# Ile68 and its loop: a minibinder against a Minwuia DUF167 protein

Ile68 is a lone large hydrophobic residue in an otherwise mostly polar stretch of loop in the target, a DUF167 domain-containing protein from unclassified Minwuia.

Target sequence: MLLHLHVSPGASRSRVEDWRTDPDGTQRLRVRVAAPPEKGKANRAVIRLLADVLNVAPRDIEVVRGEISRAKTVQIAGAEAELRRLLPPQPPSGAQ

Starting binder, a 65-residue helical miniprotein: SSYEEKFEEQARILGVNPAYAYENYYAVMDELEKLYKEGKLTEEQLEAVAVFQDAYEAMVEARQQ

The starting binder meets the target loop from Gly66 to Arg70 with its second and third helices. On helix 2, Met29 rests against target Ser69, Tyr36 covers Glu67 and Ile68, and Glu33 hydrogen-bonds to the loop backbone. On helix 3, Val49 meets target Ile68, Ala50 meets Pro37, Gln53 makes further backbone hydrogen bonds, and Asp54 and Glu57 contact Arg70.

All structures here are predictions, and every change in binding is computed from them rather than measured. Each round is compared with the parent sequence, meaning the best design up to that point.

## Round 1: Glu38Gln

Glu38Gln leaves predicted binding about the same. This helix 2 position makes no lasting contact with the target as either the acid or the amide, so its charge probably matters little to the interface. The parent sequence keeps Glu38.

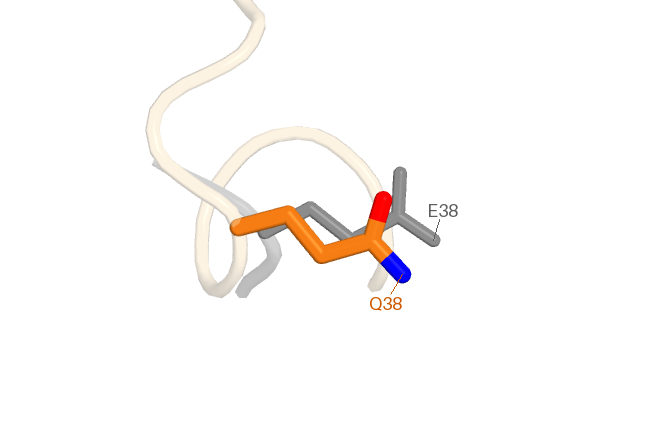
Glu38Gln, with the old side chain in gray and the new one in orange; target residues, blue in close-ups, are too distant to appear here. These views use one predicted model apiece and draw its polar contacts as dashes; the discussion ignores those that don't recur across predictions.

## Round 2: Leu41Phe and Glu57Asp

Together, Leu41Phe and Glu57Asp rank about level with the parent sequence. In the binder loop between helices 2 and 3, Leu41 only grazes target Ile68, whereas the larger phenylalanine packs against it. On helix 3, Glu57 lies against target Arg70, and its replacement forms a salt bridge with that arginine and a hydrogen bond to target His6. These added contacts bring no net predicted gain, and neither substitution is kept.

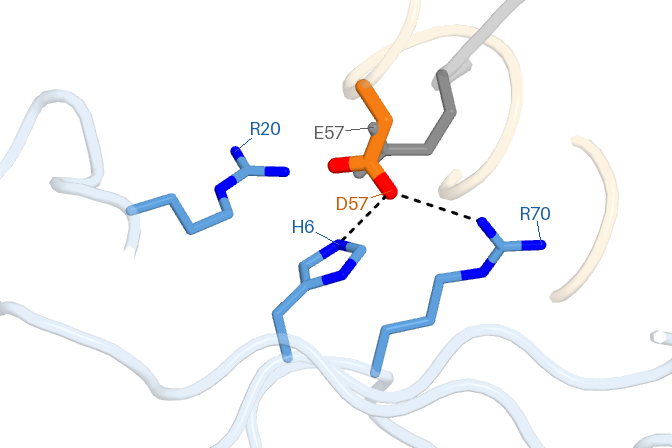
Glu57Asp beside target His6, Arg20 and Arg70.

## Round 3: Val49Tyr

Val49Tyr is predicted to diminish binding sharply. The valine on helix 3 makes a compact hydrophobic contact with target Ile68, and with tyrosine there the binder cannot be placed reliably on the target. A likely reason is that the long aromatic side chain does not fit the space a valine fills. Val49 stays.

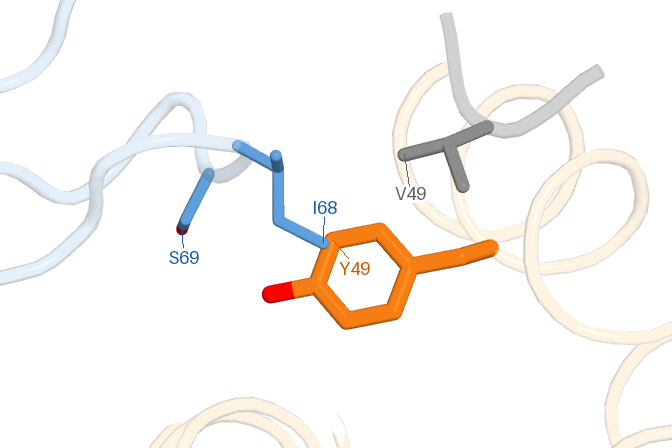
Val49Tyr next to target Ile68 and Ser69.

## Round 4: Glu33Arg and Gln53Met

The variant carrying Glu33Arg and Gln53Met ranks far lower. In the parent sequence, Glu33 hydrogen-bonds to the backbone of target Gly66, Glu67 and Ile68, while Gln53 does so at Ile68 and Arg70. The variant has no trustworthy bound structure to compare.

An arginine side chain cannot accept hydrogen bonds as a carboxylate does, and methionine lacks glutamine's amide, so either change could loosen the hold on the loop. This round cannot separate them, and both are dropped.

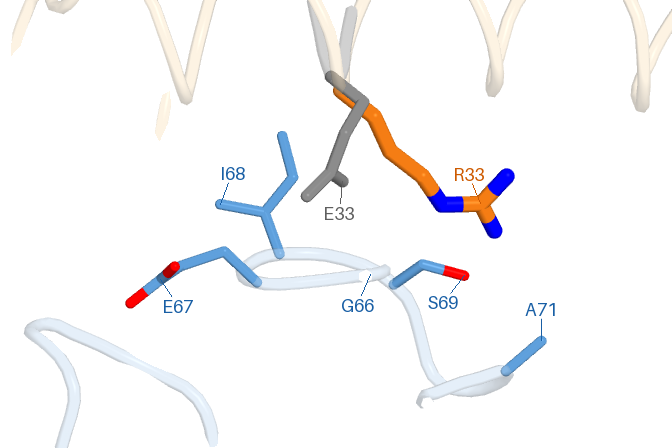
Glu33Arg, overlaid on the earlier design's pose, with target Gly66 to Ser69 and Ala71.

## Round 5: Glu33Asp

Glu33Asp is predicted to boost binding. The aspartate keeps the hydrogen bonds to the backbone of target Gly66, Glu67 and Ile68, and it packs against Ile68 as well as the other two. Further along helix 2, binder Tyr26 gains a contact with target Ala71.

The same carboxylate now sits on a side chain one methylene shorter. That may draw the helix closer to the loop and leave less flexibility to lose on binding. Asp33 enters the parent sequence.

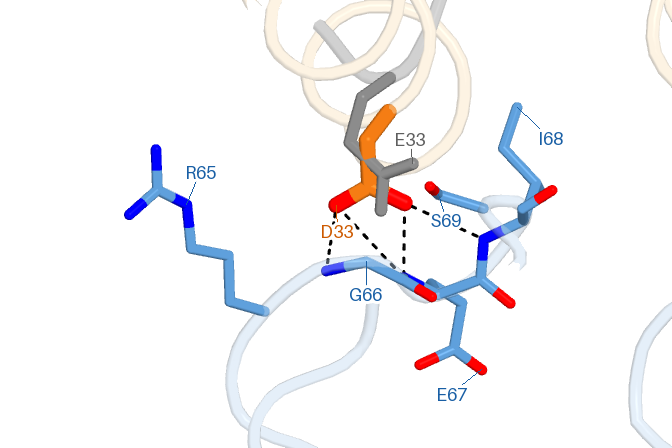
Glu33Asp against target Arg65, Gly66, Glu67, Ile68 and Ser69.

## Round 6: Glu57Thr

With Glu57Thr, the design ranks higher. In the current parent sequence, Glu57 hydrogen-bonds to target His6, forms a salt bridge with Arg20 and lies against Arg70. Threonine gives up nearly all of this and only brushes His6, while binder Tyr26 picks up packing against target Arg28.

The local contacts do not explain the gain. Possibly a shorter, neutral residue lets the binder settle in a way that favors Tyr26. Thr57 is carried forward.

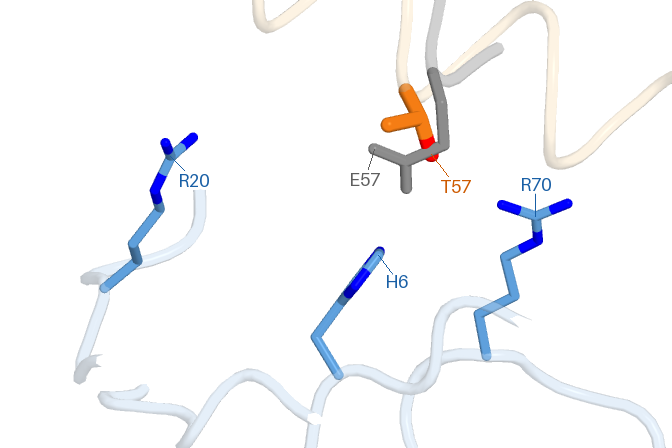
Glu57Thr with target His6, Arg20 and Arg70.

## Round 7: Glu61Asp

Glu61Asp is expected to hurt binding. Near the end of helix 3, both acids make only marginal contact with target Arg20. The visible difference lies elsewhere, as binder Tyr26 loses its packing against target Arg28. This suggests a small shift of the whole binder, though its cause is unclear. The parent sequence retains Glu61.

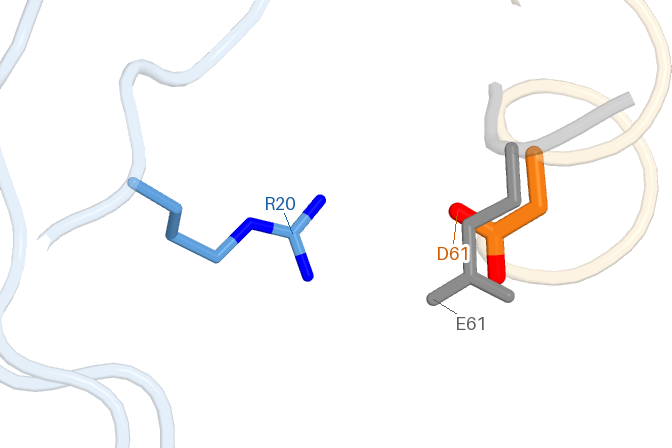
Glu61Asp near target Arg20.

## Round 8: Leu32Glu and Asp33Lys

Leu32Glu and Asp33Lys bring a large drop in predicted binding. Beforehand, Leu32 lightly touches target Ile68 and Asp33 hydrogen-bonds to the backbone of Glu67 and Ile68. Afterward, no dependable binding arrangement emerges.

Lysine removes the acceptor facing the loop and reverses its charge, while glutamate puts a charge near a hydrophobic side chain. Either could contribute, and neither is adopted.

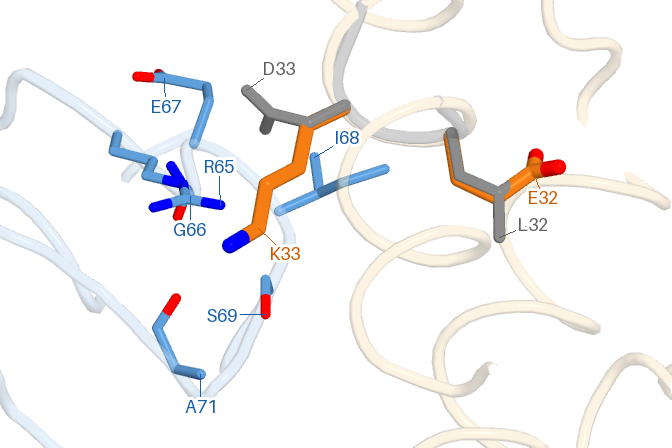
Asp33Lys and Leu32Glu, overlaid on the earlier design's pose, with target Arg65 to Ser69 and Ala71.

## Round 9: Glu23Lys and Asp54Ala

Glu23Lys and Asp54Ala together are expected to help binding. Position 23 on helix 2 has no steady contact with the target before or after. On helix 3, Asp54 gives up its salt bridge to target Arg70, which alanine scarcely reaches.

The contacts offer no clear reason for the improvement. An exposed salt bridge can be worth little once the loss of water around both charges is counted, and alanine favors a helix more than aspartate does. The charge reversal at position 23 might also matter, so the credit belongs to the pair. Both join the parent sequence.

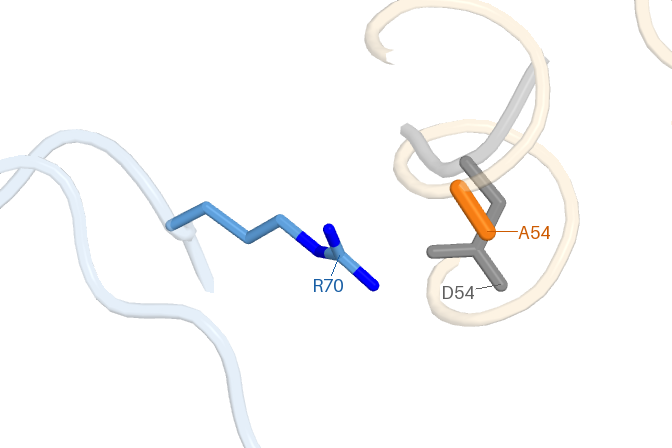
Asp54Ala beside target Arg70.

## Round 10: Tyr26Asp

Tyr26Asp ranks far below the parent sequence. The tyrosine on helix 2 by now packs against target Pro23, Asp24, Arg28 and Ala71, and aspartate holds none of these contacts. The loss of the broad aromatic surface is the likely cause, perhaps compounded by placing a negative charge near target Asp22 and Asp24. Tyr26 is retained.

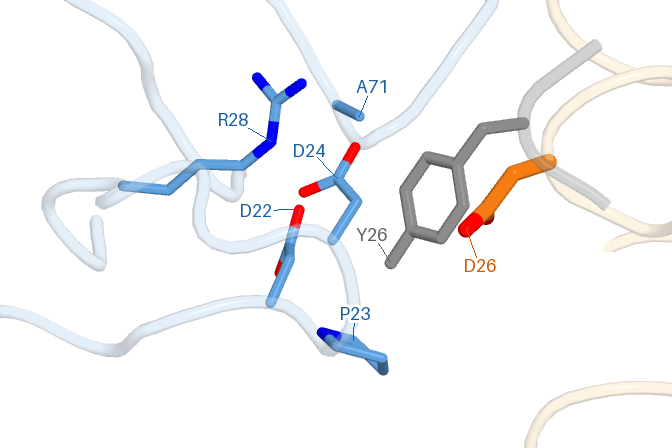
Tyr26Asp among target Asp22, Pro23, Asp24, Arg28 and Ala71.

## Round 11: Asp33Gln

Asp33Gln is predicted to diminish binding greatly. Aspartate nestles against target Gly66 and Glu67 and bonds to the loop backbone, whereas the glutamine variant's placement is uncertain. Length alone is an unlikely explanation, since the similarly sized glutamate makes these bonds in the starting design. The loop's backbone NH groups appear to prefer a charged acceptor to a neutral amide. Asp33 stays.

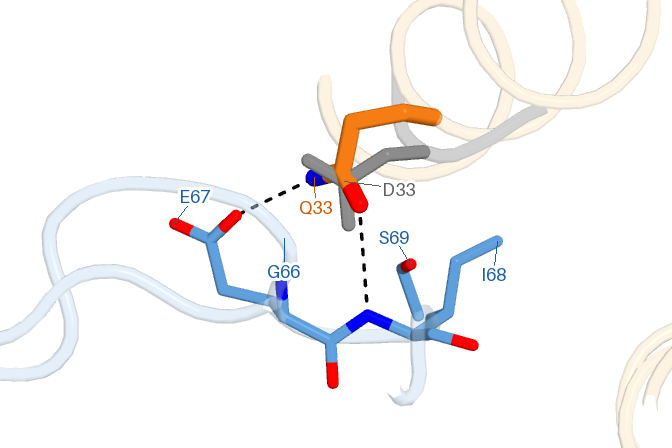
Asp33Gln at target Gly66, Glu67, Ile68 and Ser69.

## Round 12: Asp33Tyr

Asp33Tyr ranks much lower as well. The aspartate's backbone hydrogen bonds give way to a complex that cannot be modelled with confidence. Tyrosine removes the carboxylate and adds a bulky ring where the helix approaches the loop, so the result fits a need for a small acid. The substitution is discarded.

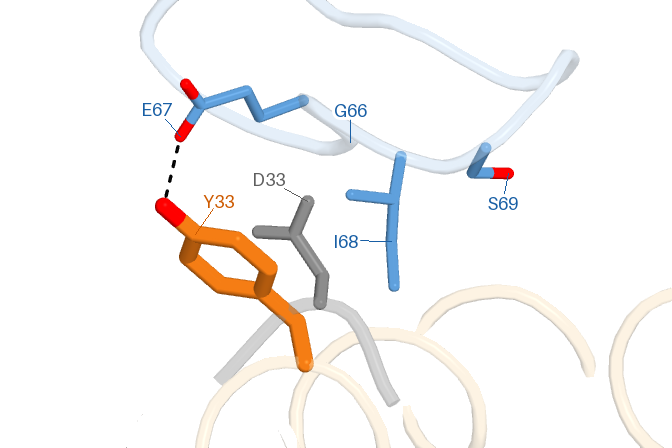
Asp33Tyr facing the target loop from Gly66 to Ser69.

## Round 13: Gln53Ser

Gln53Ser is expected to hurt binding badly. Glutamine reaches from helix 3 to the backbone of target Ile68 and Arg70 and packs along Ser69 and Arg70. Serine still touches Arg70 but makes neither hydrogen bond, presumably because it is too short.

Elsewhere, binder Tyr26 trades its contact with target Arg28 for packing and a hydrogen bond with Asp22, and binder Asp33 gains a bond to the Gly66 backbone. These do not make up the loss, and Gln53 remains.

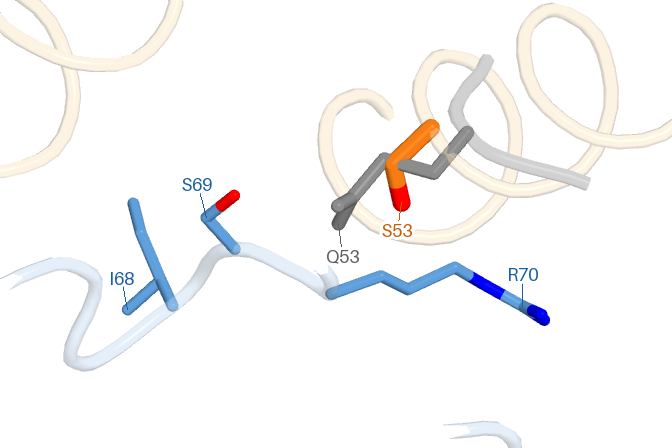
Gln53Ser with target Ile68, Ser69 and Arg70.

## Round 14: Ala54Leu and Tyr56Phe

Combining Ala54Leu with Tyr56Phe puts the design far lower in the ranking. On helix 3, leucine has no more contact with target Arg70 than alanine does, and phenylalanine loses the tyrosine's faint touch on target Pro23. Binder Tyr26 also exchanges its packing against target Arg28 for Asp22. Such modest changes do not readily explain so large a drop, nor show which substitution causes it. Both are left behind.

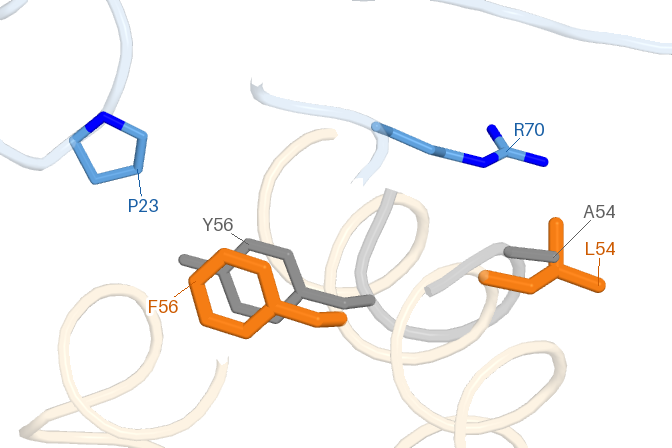
Ala54Leu and Tyr56Phe with target Pro23 and Arg70.

## Round 15: Gln53His and Val60His

With Gln53His and Val60His, predicted binding falls steeply. In the parent sequence, Gln53 bonds to the target loop's backbone and Val60, later in helix 3, sits against target Pro23. The variant finds no well-defined position on the target.

A rigid imidazole may fail to match glutamine's reach and geometry, and it is also a more polar partner for proline than valine is. The two effects are not separated here, and the parent sequence is unchanged.

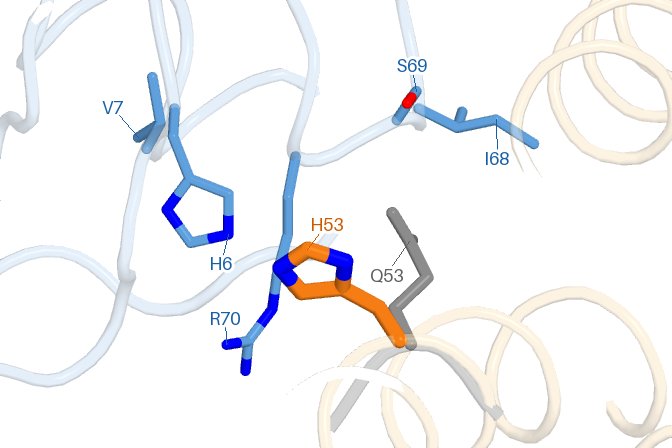
Gln53His, overlaid on the earlier design's pose, with target His6, Val7, Ile68, Ser69 and Arg70.

## Round 16: Ala54Ser

Ala54Ser ranks lower than the parent sequence. Both side chains only skim target Arg70, so the contacts leave the difference unexplained. Serine's weaker helix preference may contribute, although that would not account for the leucine-containing variant of round 14. Ala54 is kept.

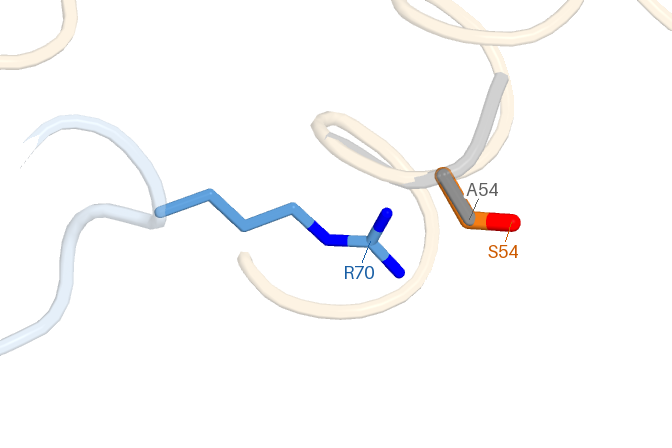
Ala54Ser near target Arg70.

## Round 17: Leu32Ile and Val60Tyr

Leu32Ile with Val60Tyr is predicted to diminish binding. Position 32 stays at the fringe of target Ile68. Where Val60 meets only target Pro23, tyrosine also packs against Arg20 and Asp22 and hydrogen-bonds to the backbone of Thr21. Binder Asp33 and Tyr56 gain packing against target Ile68 and Pro23, respectively.

The extra contacts do not explain the lower rank. Partly burying charged target residues may carry a cost, or the branched isoleucine may suit helix 2 less well. Neither substitution is kept.

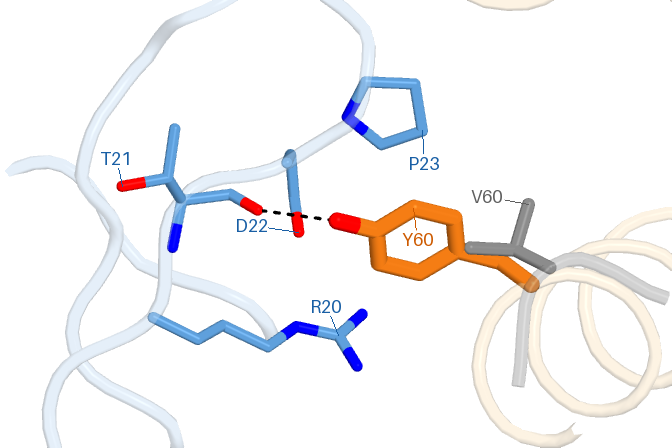
Val60Tyr beside target Arg20, Thr21, Asp22 and Pro23.

## The final design

The best design is the parent sequence established in round 9, which carries Glu23Lys, Glu33Asp, Asp54Ala and Glu57Thr. It ranks far higher than the starting binder, and its interface is predicted with confidence.

Final sequence: SSYEEKFEEQARILGVNPAYAYKNYYAVMDELDKLYKEGKLTEEQLEAVAVFQAAYTAMVEARQQ

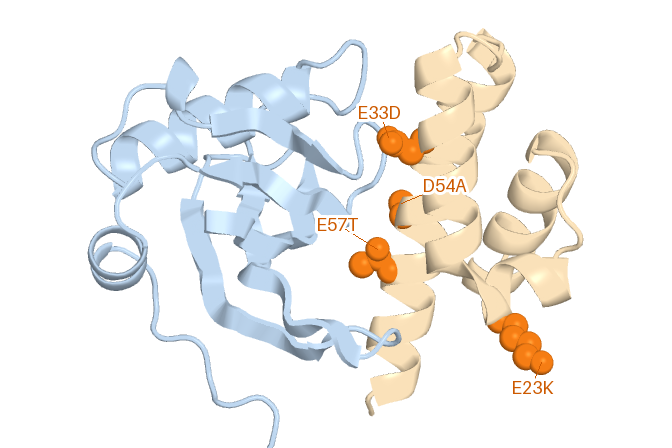
The final complex, with the target in pale blue, the binder in pale orange and the side chains that differ from the start as orange spheres.

## What this target wants from a binder

The predictions favor a binder that grips the backbone of the target's Gly66 to Arg70 loop from two helices. Binder position 33 calls for a carboxylate, with aspartate ahead of glutamate. Glutamine and tyrosine rank far lower there, as do the double substitutions containing arginine or lysine. Position 53 favors glutamine, whose amide reaches the backbone of target Ile68 and Arg70.

Around these bonds, binder Tyr36 and Val49 flank target Ile68, Met29 covers Ser69, and Asp30 forms a salt bridge with Arg65. Of these, only position 49 is varied, and compact valine is strongly preferred to tyrosine. A second patch favors an aromatic ring over a small acid at binder position 26, against target Pro23, Asp24, Arg28 and Ala71, with binder Val60 also resting on Pro23.

At the rim, the predictions favor alanine at 54, introduced alongside Lys23, and threonine at 57, even at the cost of salt bridges. Glutamate is preferred to aspartate at 61. The changes to avoid are those that remove the backbone-binding groups, crowd Ile68 or strip away the ring at 26, and extra contacts at the edge are no assurance of better predicted binding.